Biochemist: The target is a DUF2383 domain-containing protein from Sphingobacterium: MENVDKKIDIVNQAVEINNDRIKGYEKAVEIAGESNLRELQALFRQYIDQSRQFIIELSPYLEQFGEEPTEETKFSGKIFRIWMDIKSAMSPSINQAILECCEKGEDEFKETYKKLLSECLDDYQDLIDLLQNQLAIAMEAHQHIKELRDL

The starting minibinder has 92 residues: SSEDALLEELSDLMDQLLDAIRRSRDSDDEDAEENAEALKRLAKRVLKMIDRYLDSSDGGDMSDEDVHDERRLMREMRPFLREMQERLDEHQ

Predicted complex (target, then binder):
């Protein structure tokens, strides 16, 4: 029973950071649209779809216990999204401001997934494999964001 | 909790700061001085809230300051807000 509660808690935290990633990129799409940065919008929508797919993959770990994926986000995620708006409004290079914030968001996603993996018990191997695969995909997105920021 | 109340107040102040930034960018010359003063006040209040939050830990770190998402974000925000205040002061 305690083991099951821990697994559910890990999965809910993974869903929560994906909700934050989705809302973060939705904010980035909004700001990029105001500046007619269509190629960035398309990339950000691709990453939104990544996190939506991650949540779909996580959902079976909750559904077997009659639970639904949380729609909640971290409170730090709310402050982060307001900060992205502020930074973009102050910046002469809006695309640079957006990409800097997205890089920080992807770093936070990476650190959260590493933390969750460190909390997994040995008998969580299927969940460990899933989280490792999702992390690997997100790290590719993180690297791409860094490359765009550094141009 | 008192931390949640602080973070909610910070969120509200940051929304107000964003609105003030947008008004300043959209304003004509007649409103420029008033908008600049509003920006200075709000940026100072946000910085003060950030400093309160960061100082609220009693110097005995809970584990590692890098594991607290809110603290990392606030340390990132602080230098940008200070830079904004410096730019606003250049016109005085």

How do they sit together?

Structural biologist: Binder helices 1 and 3 lie against the target's Phe75 to Met90 stretch. The binder's Met14, Leu18, Leu73, Met77 and Phe80 cover a nonpolar strip including the target's Ile79, Trp83 and Ile86, with salt bridges around it. Every structure and outcome here is computed, with no experiment to confirm it.

Biochemist: The first candidate has M14Y and R25V. Met14 nestles among the target's Ile79, Ile82, Trp83 and Ile86, while Arg25 hydrogen-bonds to its Ala89 backbone. Is predicted binding up, down or flat?

Structural biologist: Far down, with no reliable placement of the binder. Tyrosine may fit poorly where flexible methionine sat, though valine also cannot make arginine's side-chain hydrogen bond.

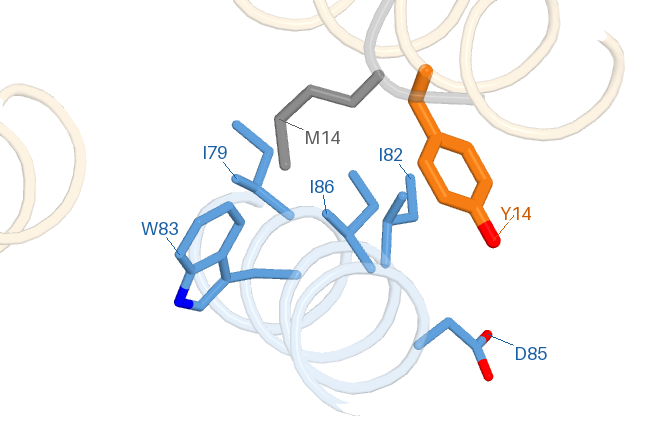
M14Y, overlaid on the earlier pose, near target Ile79, Ile82, Trp83 and Ile86, with the old side chain gray, the new orange and target residues blue. Throughout, dashed lines are the polar contacts of just the one model drawn; the text counts only contacts that most of the models share.

Biochemist: Back on the starting design, what's the predicted outcome of L7M with R25Y? Leu7 touches the target's Phe75 and Ile79, and Arg25 its Ala89.

Structural biologist: A reduction. Met7 keeps both neighbors, and Tyr25 keeps the hydrogen bond but lies less closely against Ala89. Such small differences don't clearly explain it.

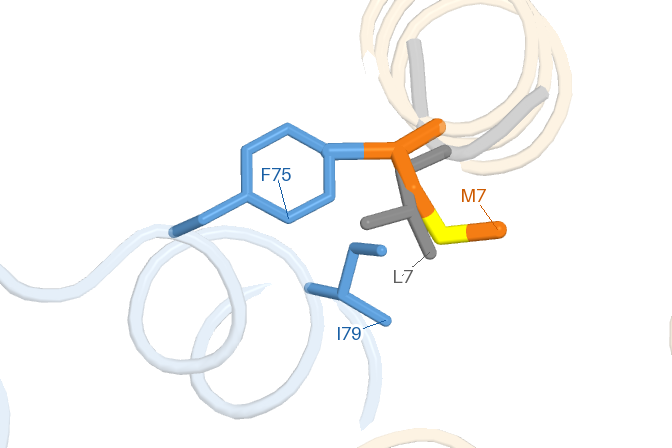
L7M beside target Phe75 and Ile79.

Biochemist: In helix 3, Asp69 pairs with the target's Lys74 but sits near its Glu108, and Glu76 rests against its Lys104. Are D69F and E76D bad news for modelled binding?

Structural biologist: No, good news: it rises, making this the best design so far. Phe69 meets the target's Phe80 and Glu108, and Asp76 forms a salt bridge with Lys104. Trading charge repulsion for aromatic contact plausibly helps, as might the new bridge.

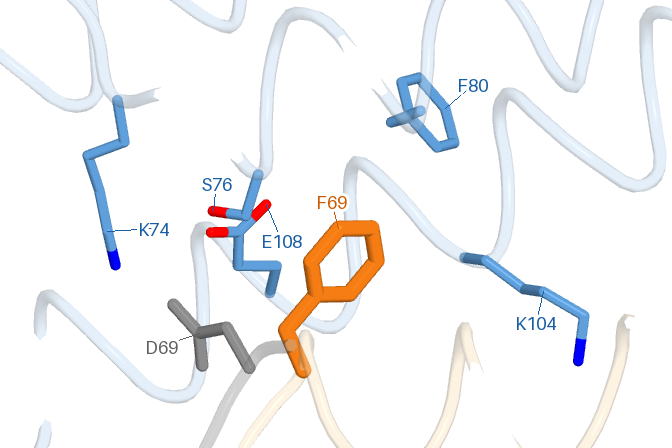
D69F among target Lys74, Phe80, Lys104 and Glu108.

Biochemist: Building on that, take R25S and E70Y. Arg25 bonds to the target's Ala89, and Glu70 touches its Ser76. Is predicted binding impaired?

Structural biologist: No, it's preserved. Ser25 loses contact, Tyr70 hydrogen-bonds to the Ser76 backbone, and contacts around the target's Phe75 reshuffle. Either Arg25's bond is dispensable or the changes offset each other. Ties like this aren't carried forward.

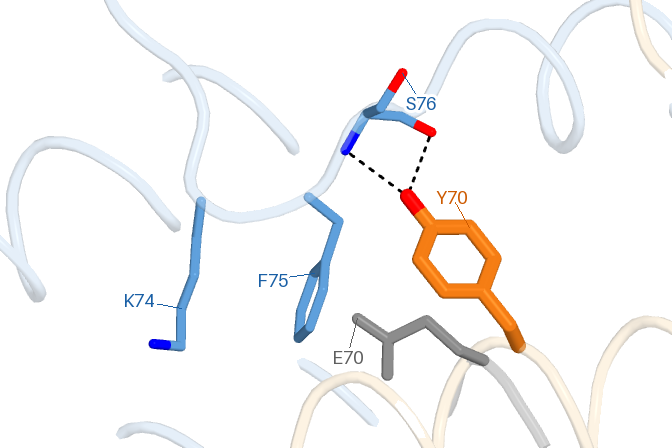
E70Y near target Lys74, Phe75 and Ser76.

Biochemist: Glu8 touches the target's Phe75, and Val67 has no lasting contact. If the best design so far acquired E8K and V67A, where would predicted binding move?

Structural biologist: Probably nowhere. Lys8 still touches Phe75, and Ala67 stays out of contact. Charge at position 8 seems to matter little beside that uncharged ring.

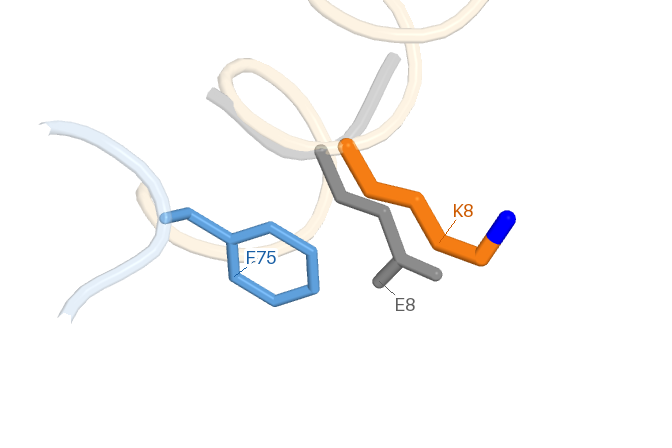
E8K beside target Phe75.

Biochemist: Any predicted benefit from L7Y and D15N? Leu7 meets the target's Phe75 and Ile79, and Asp15 its Ile82.

Structural biologist: No benefit, no harm. Tyr7 retains only Phe75, and Asn15 still meets Ile82. Both sites appear tolerant of these swaps.

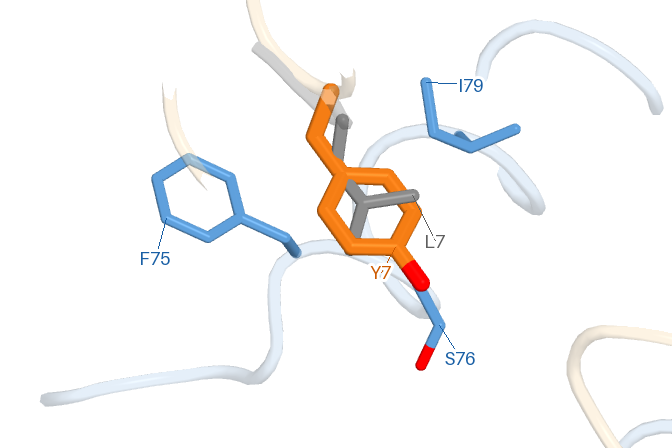
L7Y near target Phe75, Ser76 and Ile79.

Biochemist: D76E reverts the aspartate paired with the target's Lys104, and H91L replaces a histidine without steady contact. Up, down or flat in the prediction?

Structural biologist: Flat. Glu76 touches Lys104 and bridges to the target's Lys87 instead, while Leu91 remains free. Either acid seems adequate, suggesting that Phe69 supplied most of the earlier gain.

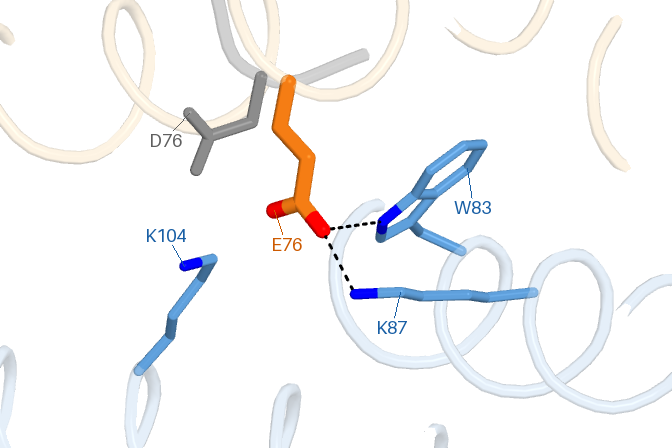
D76E near target Trp83, Lys87 and Lys104.

Biochemist: Ser11 sits against the target's Lys78, and Arg72 pairs with its Asp107. What's the computed outcome of S11N and R72L?

Structural biologist: Weaker predicted binding. Asn11 only grazes Lys78, Ile79 and Ile82, and Leu72 loses contact, although Asp76 gains bonds to the target's Trp83 and Lys87. The lost salt bridge is a plausible cause, but Asn11 could contribute.

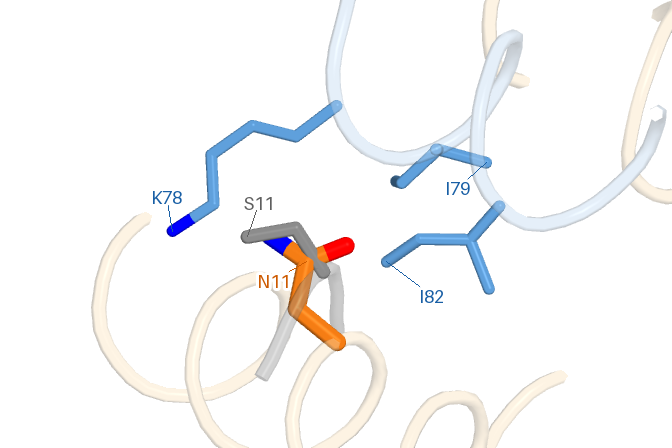
S11N near target Lys78, Ile79 and Ile82.

Biochemist: Are D15V and F80Y bad news for predicted binding? Asp15 touches the target's Ile82, and the binder's Phe80 lies against the target's Trp83 and Met90.

Structural biologist: No, it's neutral news. Val15 keeps Ile82. Tyr80 keeps Trp83, leaves Met90 and hydrogen-bonds to the target's Lys87 and Glu100. Exposed hydrogen bonds compete with water, which may explain the lack of gain.

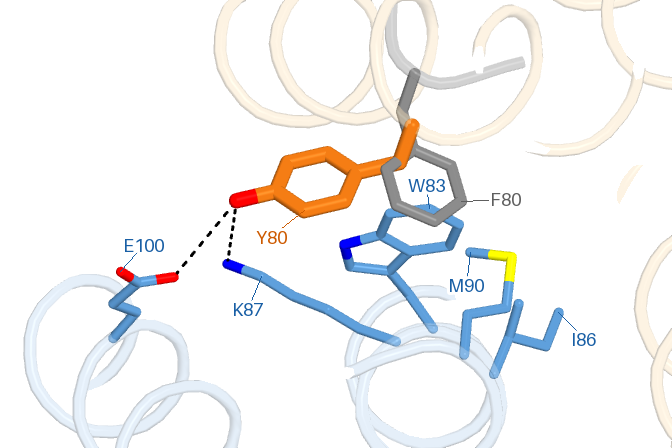
F80Y among target Trp83, Lys87, Met90 and Glu100.

Biochemist: D15M changes that neighbor of Ile82 again, and R22N replaces the arginine paired with the target's Asp85. Is modelled binding impaired?

Structural biologist: No, it holds. Met15 touches Ile82, and Asn22 reaches nothing consistently. That salt bridge may be worth little, unless methionine compensates.

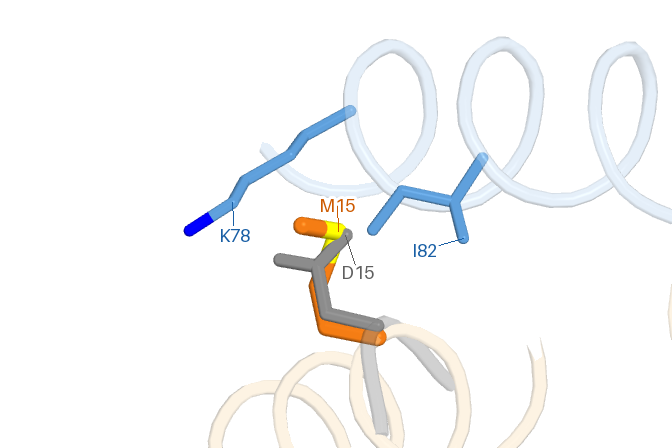
D15M near target Lys78 and Ile82.

Biochemist: Suppose the best design so far takes S11L and M77V. Ser11 touches the target's Lys78, and Met77 its Trp83. Which way would the prediction go?

Structural biologist: Downward, most likely. Leu11 reaches the target's Phe75, Lys78, Ile79 and Ile82, and Val77 still meets Trp83, but the Asp15 contact and Arg72 salt bridge disappear. A larger residue at 11 may shift the helices, or branched valine may suit helix 3 poorly.

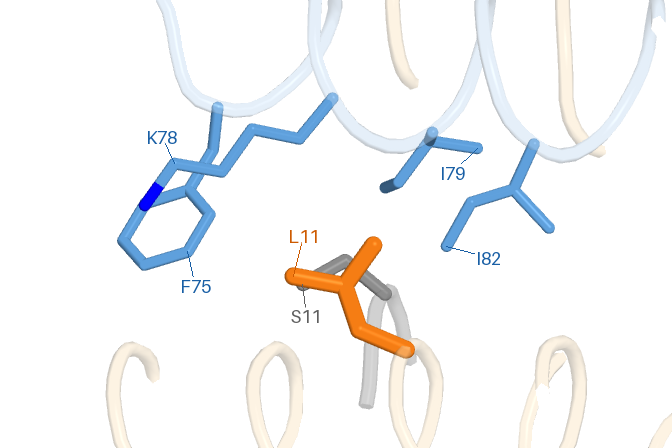
S11L among target Phe75, Lys78, Ile79 and Ile82.

Biochemist: Glu70 touches the target's Ser76, and Met84 its Met90. Any computed benefit from E70N and M84K?

Structural biologist: Yes, a predicted benefit, and this becomes the best design so far. Asn70 only brushes Ser76 and Ile79. Lys84 lies along Met90 and hydrogen-bonds to its backbone, while the binder's Glu65 gains a bridge to the target's Lys74. Lysine's long stem and charged tip may suit this edge, but neither change is isolated.

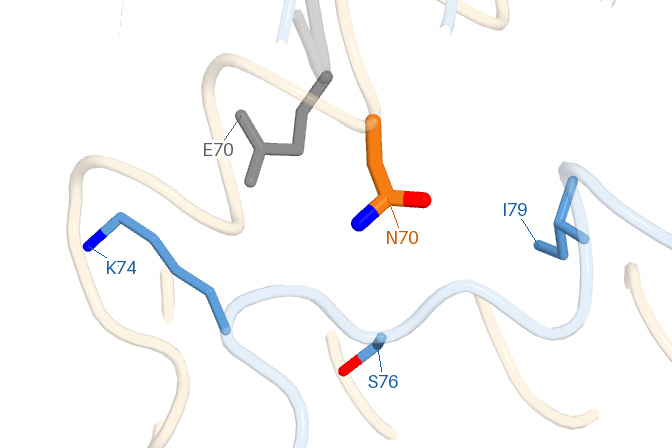
E70N near target Lys74, Ser76 and Ile79.

Biochemist: From there, consider D15L and E65L. Asp15 now scarcely reaches the target's Ile82, and Glu65 bridges its Lys74 and Lys115. Is expected binding up, down or flat?

Structural biologist: Flat. Leu15 settles against Ile82, Leu65 meets the target's Glu111, Thr112 and Lys115, and the binder's Asp66 takes over Lys74. New nonpolar contact may balance the lost bridges.

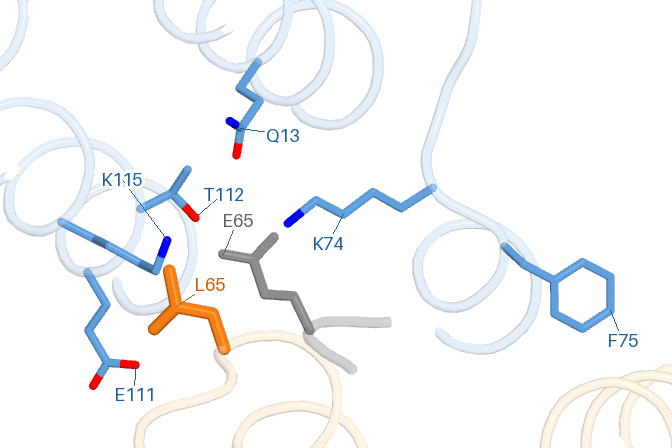
E65L near target Lys74, Glu111, Thr112 and Lys115.

Biochemist: What's the predicted outcome of L7A and F80M? Leu7 now just grazes the target's Ile79, while the binder's Phe80 contacts the target's Trp83, Lys87 and Met90.

Structural biologist: A drop. Ala7 touches the target's Phe75, and Met80 keeps all three neighbors. Farther off, Glu65 loses both bridges, while Asp66 pairs with Lys74 but approaches the like-charged Glu108. That rearrangement may matter, since the local contacts offer no explanation.

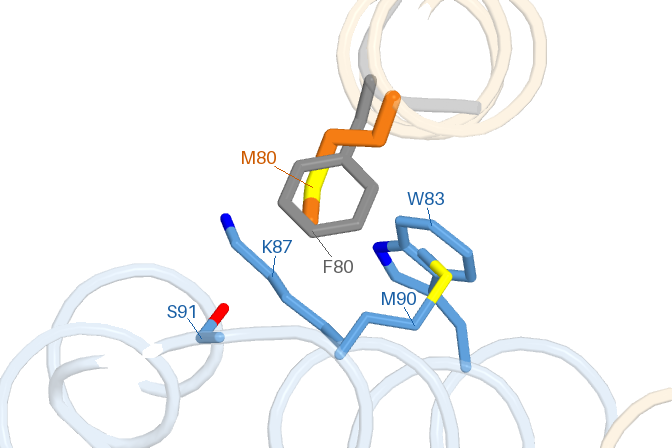
F80M among target Trp83, Lys87 and Met90.

Biochemist: F80V replaces that same ring, and Q85I a glutamine without steady contact. Bad news for predicted binding?

Structural biologist: Neither bad nor good. Val80 retains only Trp83, Ile85 stays clear, and Lys84 loses its hydrogen bond. So neither the ring nor that bond looks essential.

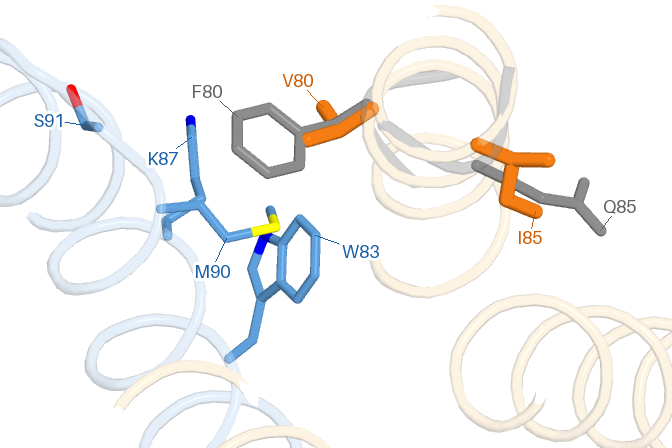
F80V and Q85I with target Trp83, Lys87, Met90 and Ser91.

Biochemist: Met14 occupies its nonpolar hollow, and Phe69 touches the target's Phe75, Phe80 and Glu108. Do M14V and F69Y impair modelled binding?

Structural biologist: Yes, severely. Val14 keeps Ile82 and Ile86 but loses Ile79 and Trp83, and Tyr69 keeps only Phe75. Valine is probably too short, and the hydroxyl may displace the ring. Both replacements of Met14 accompany large losses, though neither came alone.

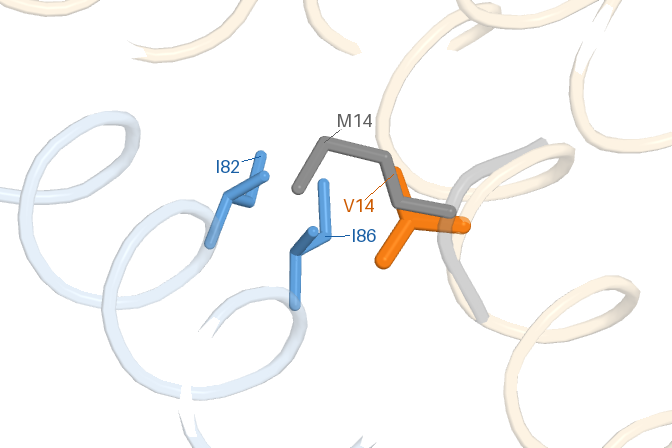
M14V near target Ile82 and Ile86, with the old binder overlaid on the new pose.

Biochemist: Leu7 skims the target's Ile79, and Lys84 bonds to its Met90. If the best design so far had L7A and K84Y, where would predicted binding go?

Structural biologist: It would probably stay level. Ala7 also skims Ile79, and Tyr84 touches Met90 without the hydrogen bond, so contact alone may suffice. L7A looks tolerable here, pointing tentatively to F80M in the earlier drop.

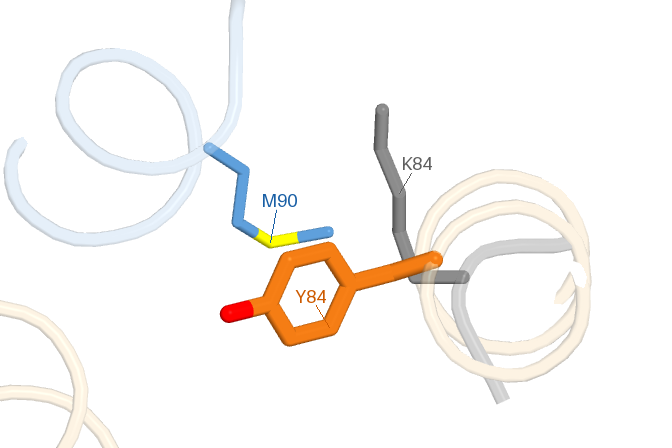
K84Y beside target Met90.

Biochemist: Any predicted benefit from D15L with S56A? Asp15 hardly reaches the target's Ile82, and Ser56, in helix 2, has no steady contact.

Structural biologist: Yes, a predicted gain, and both are kept. Leu15 rests against Ile82, a good nonpolar match, while Ala56 stays out of contact and might stabilize its helix. D15L was neutral alongside E65L, so either E65L masked a gain or Ala56 contributes. Valine and methionine at 15 brought no gain in their pairings.

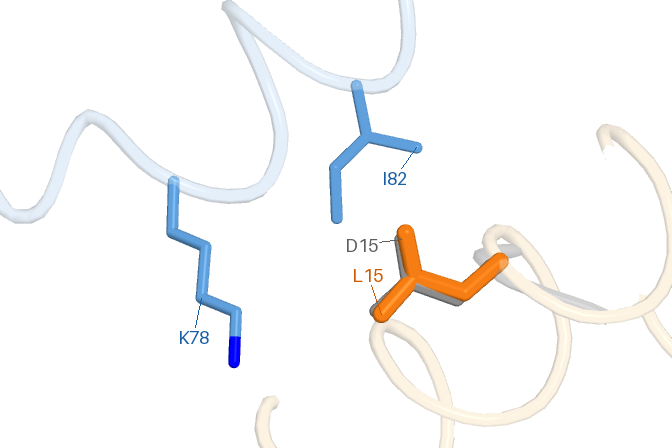
D15L near target Lys78 and Ile82.

Biochemist: Which design is best overall?

Structural biologist: That one, carrying D15L, S56A, D69F, E70N, E76D and M84K. It has a confidently modelled interface and is predicted to bind far better than the start.

Its sequence is: SSEDALLEELSDLMLQLLDAIRRSRDSDDEDAEENAEALKRLAKRVLKMIDRYLDASDGGDMSDEDVHFNRRLMRDMRPFLREKQERLDEHQ

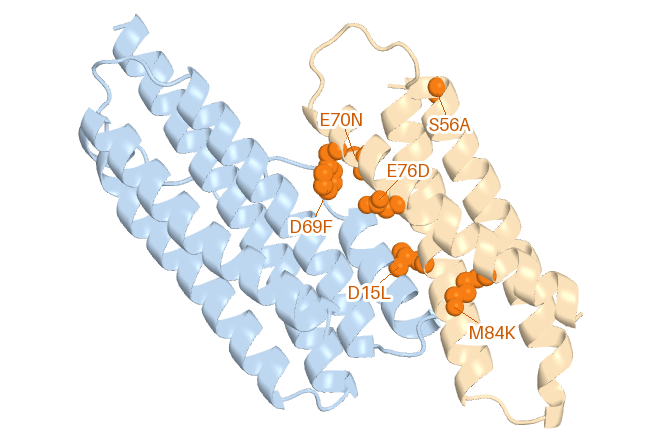
The whole final complex, with the target pale blue, the binder pale orange and side chains differing from the start as orange spheres.

Biochemist: So what does this target want from a binder?

Structural biologist: The predictions favor nonpolar cover for the target's Ile79, Ile82, Trp83 and Ile86, with flexible Met14 central, supported by the binder's Leu15, Leu18, Leu73 and Met77. They favor phenylalanine at 69 against the target's Phe75 and Phe80, rather than an acid near its Glu108. Around that, they favor small Ser11, Arg72 facing the target's Asp107 or Glu108, either acid at 76 near its Lys104, and a long side chain at 84 along its Met90.

Since all changes came in pairs, the cautions are inferences: avoid tyrosine or valine at 14, larger residues at 11, tyrosine at 69, methionine at 80 and losing Arg72. Extra contacts or exposed hydrogen bonds don't by themselves promise better predicted binding.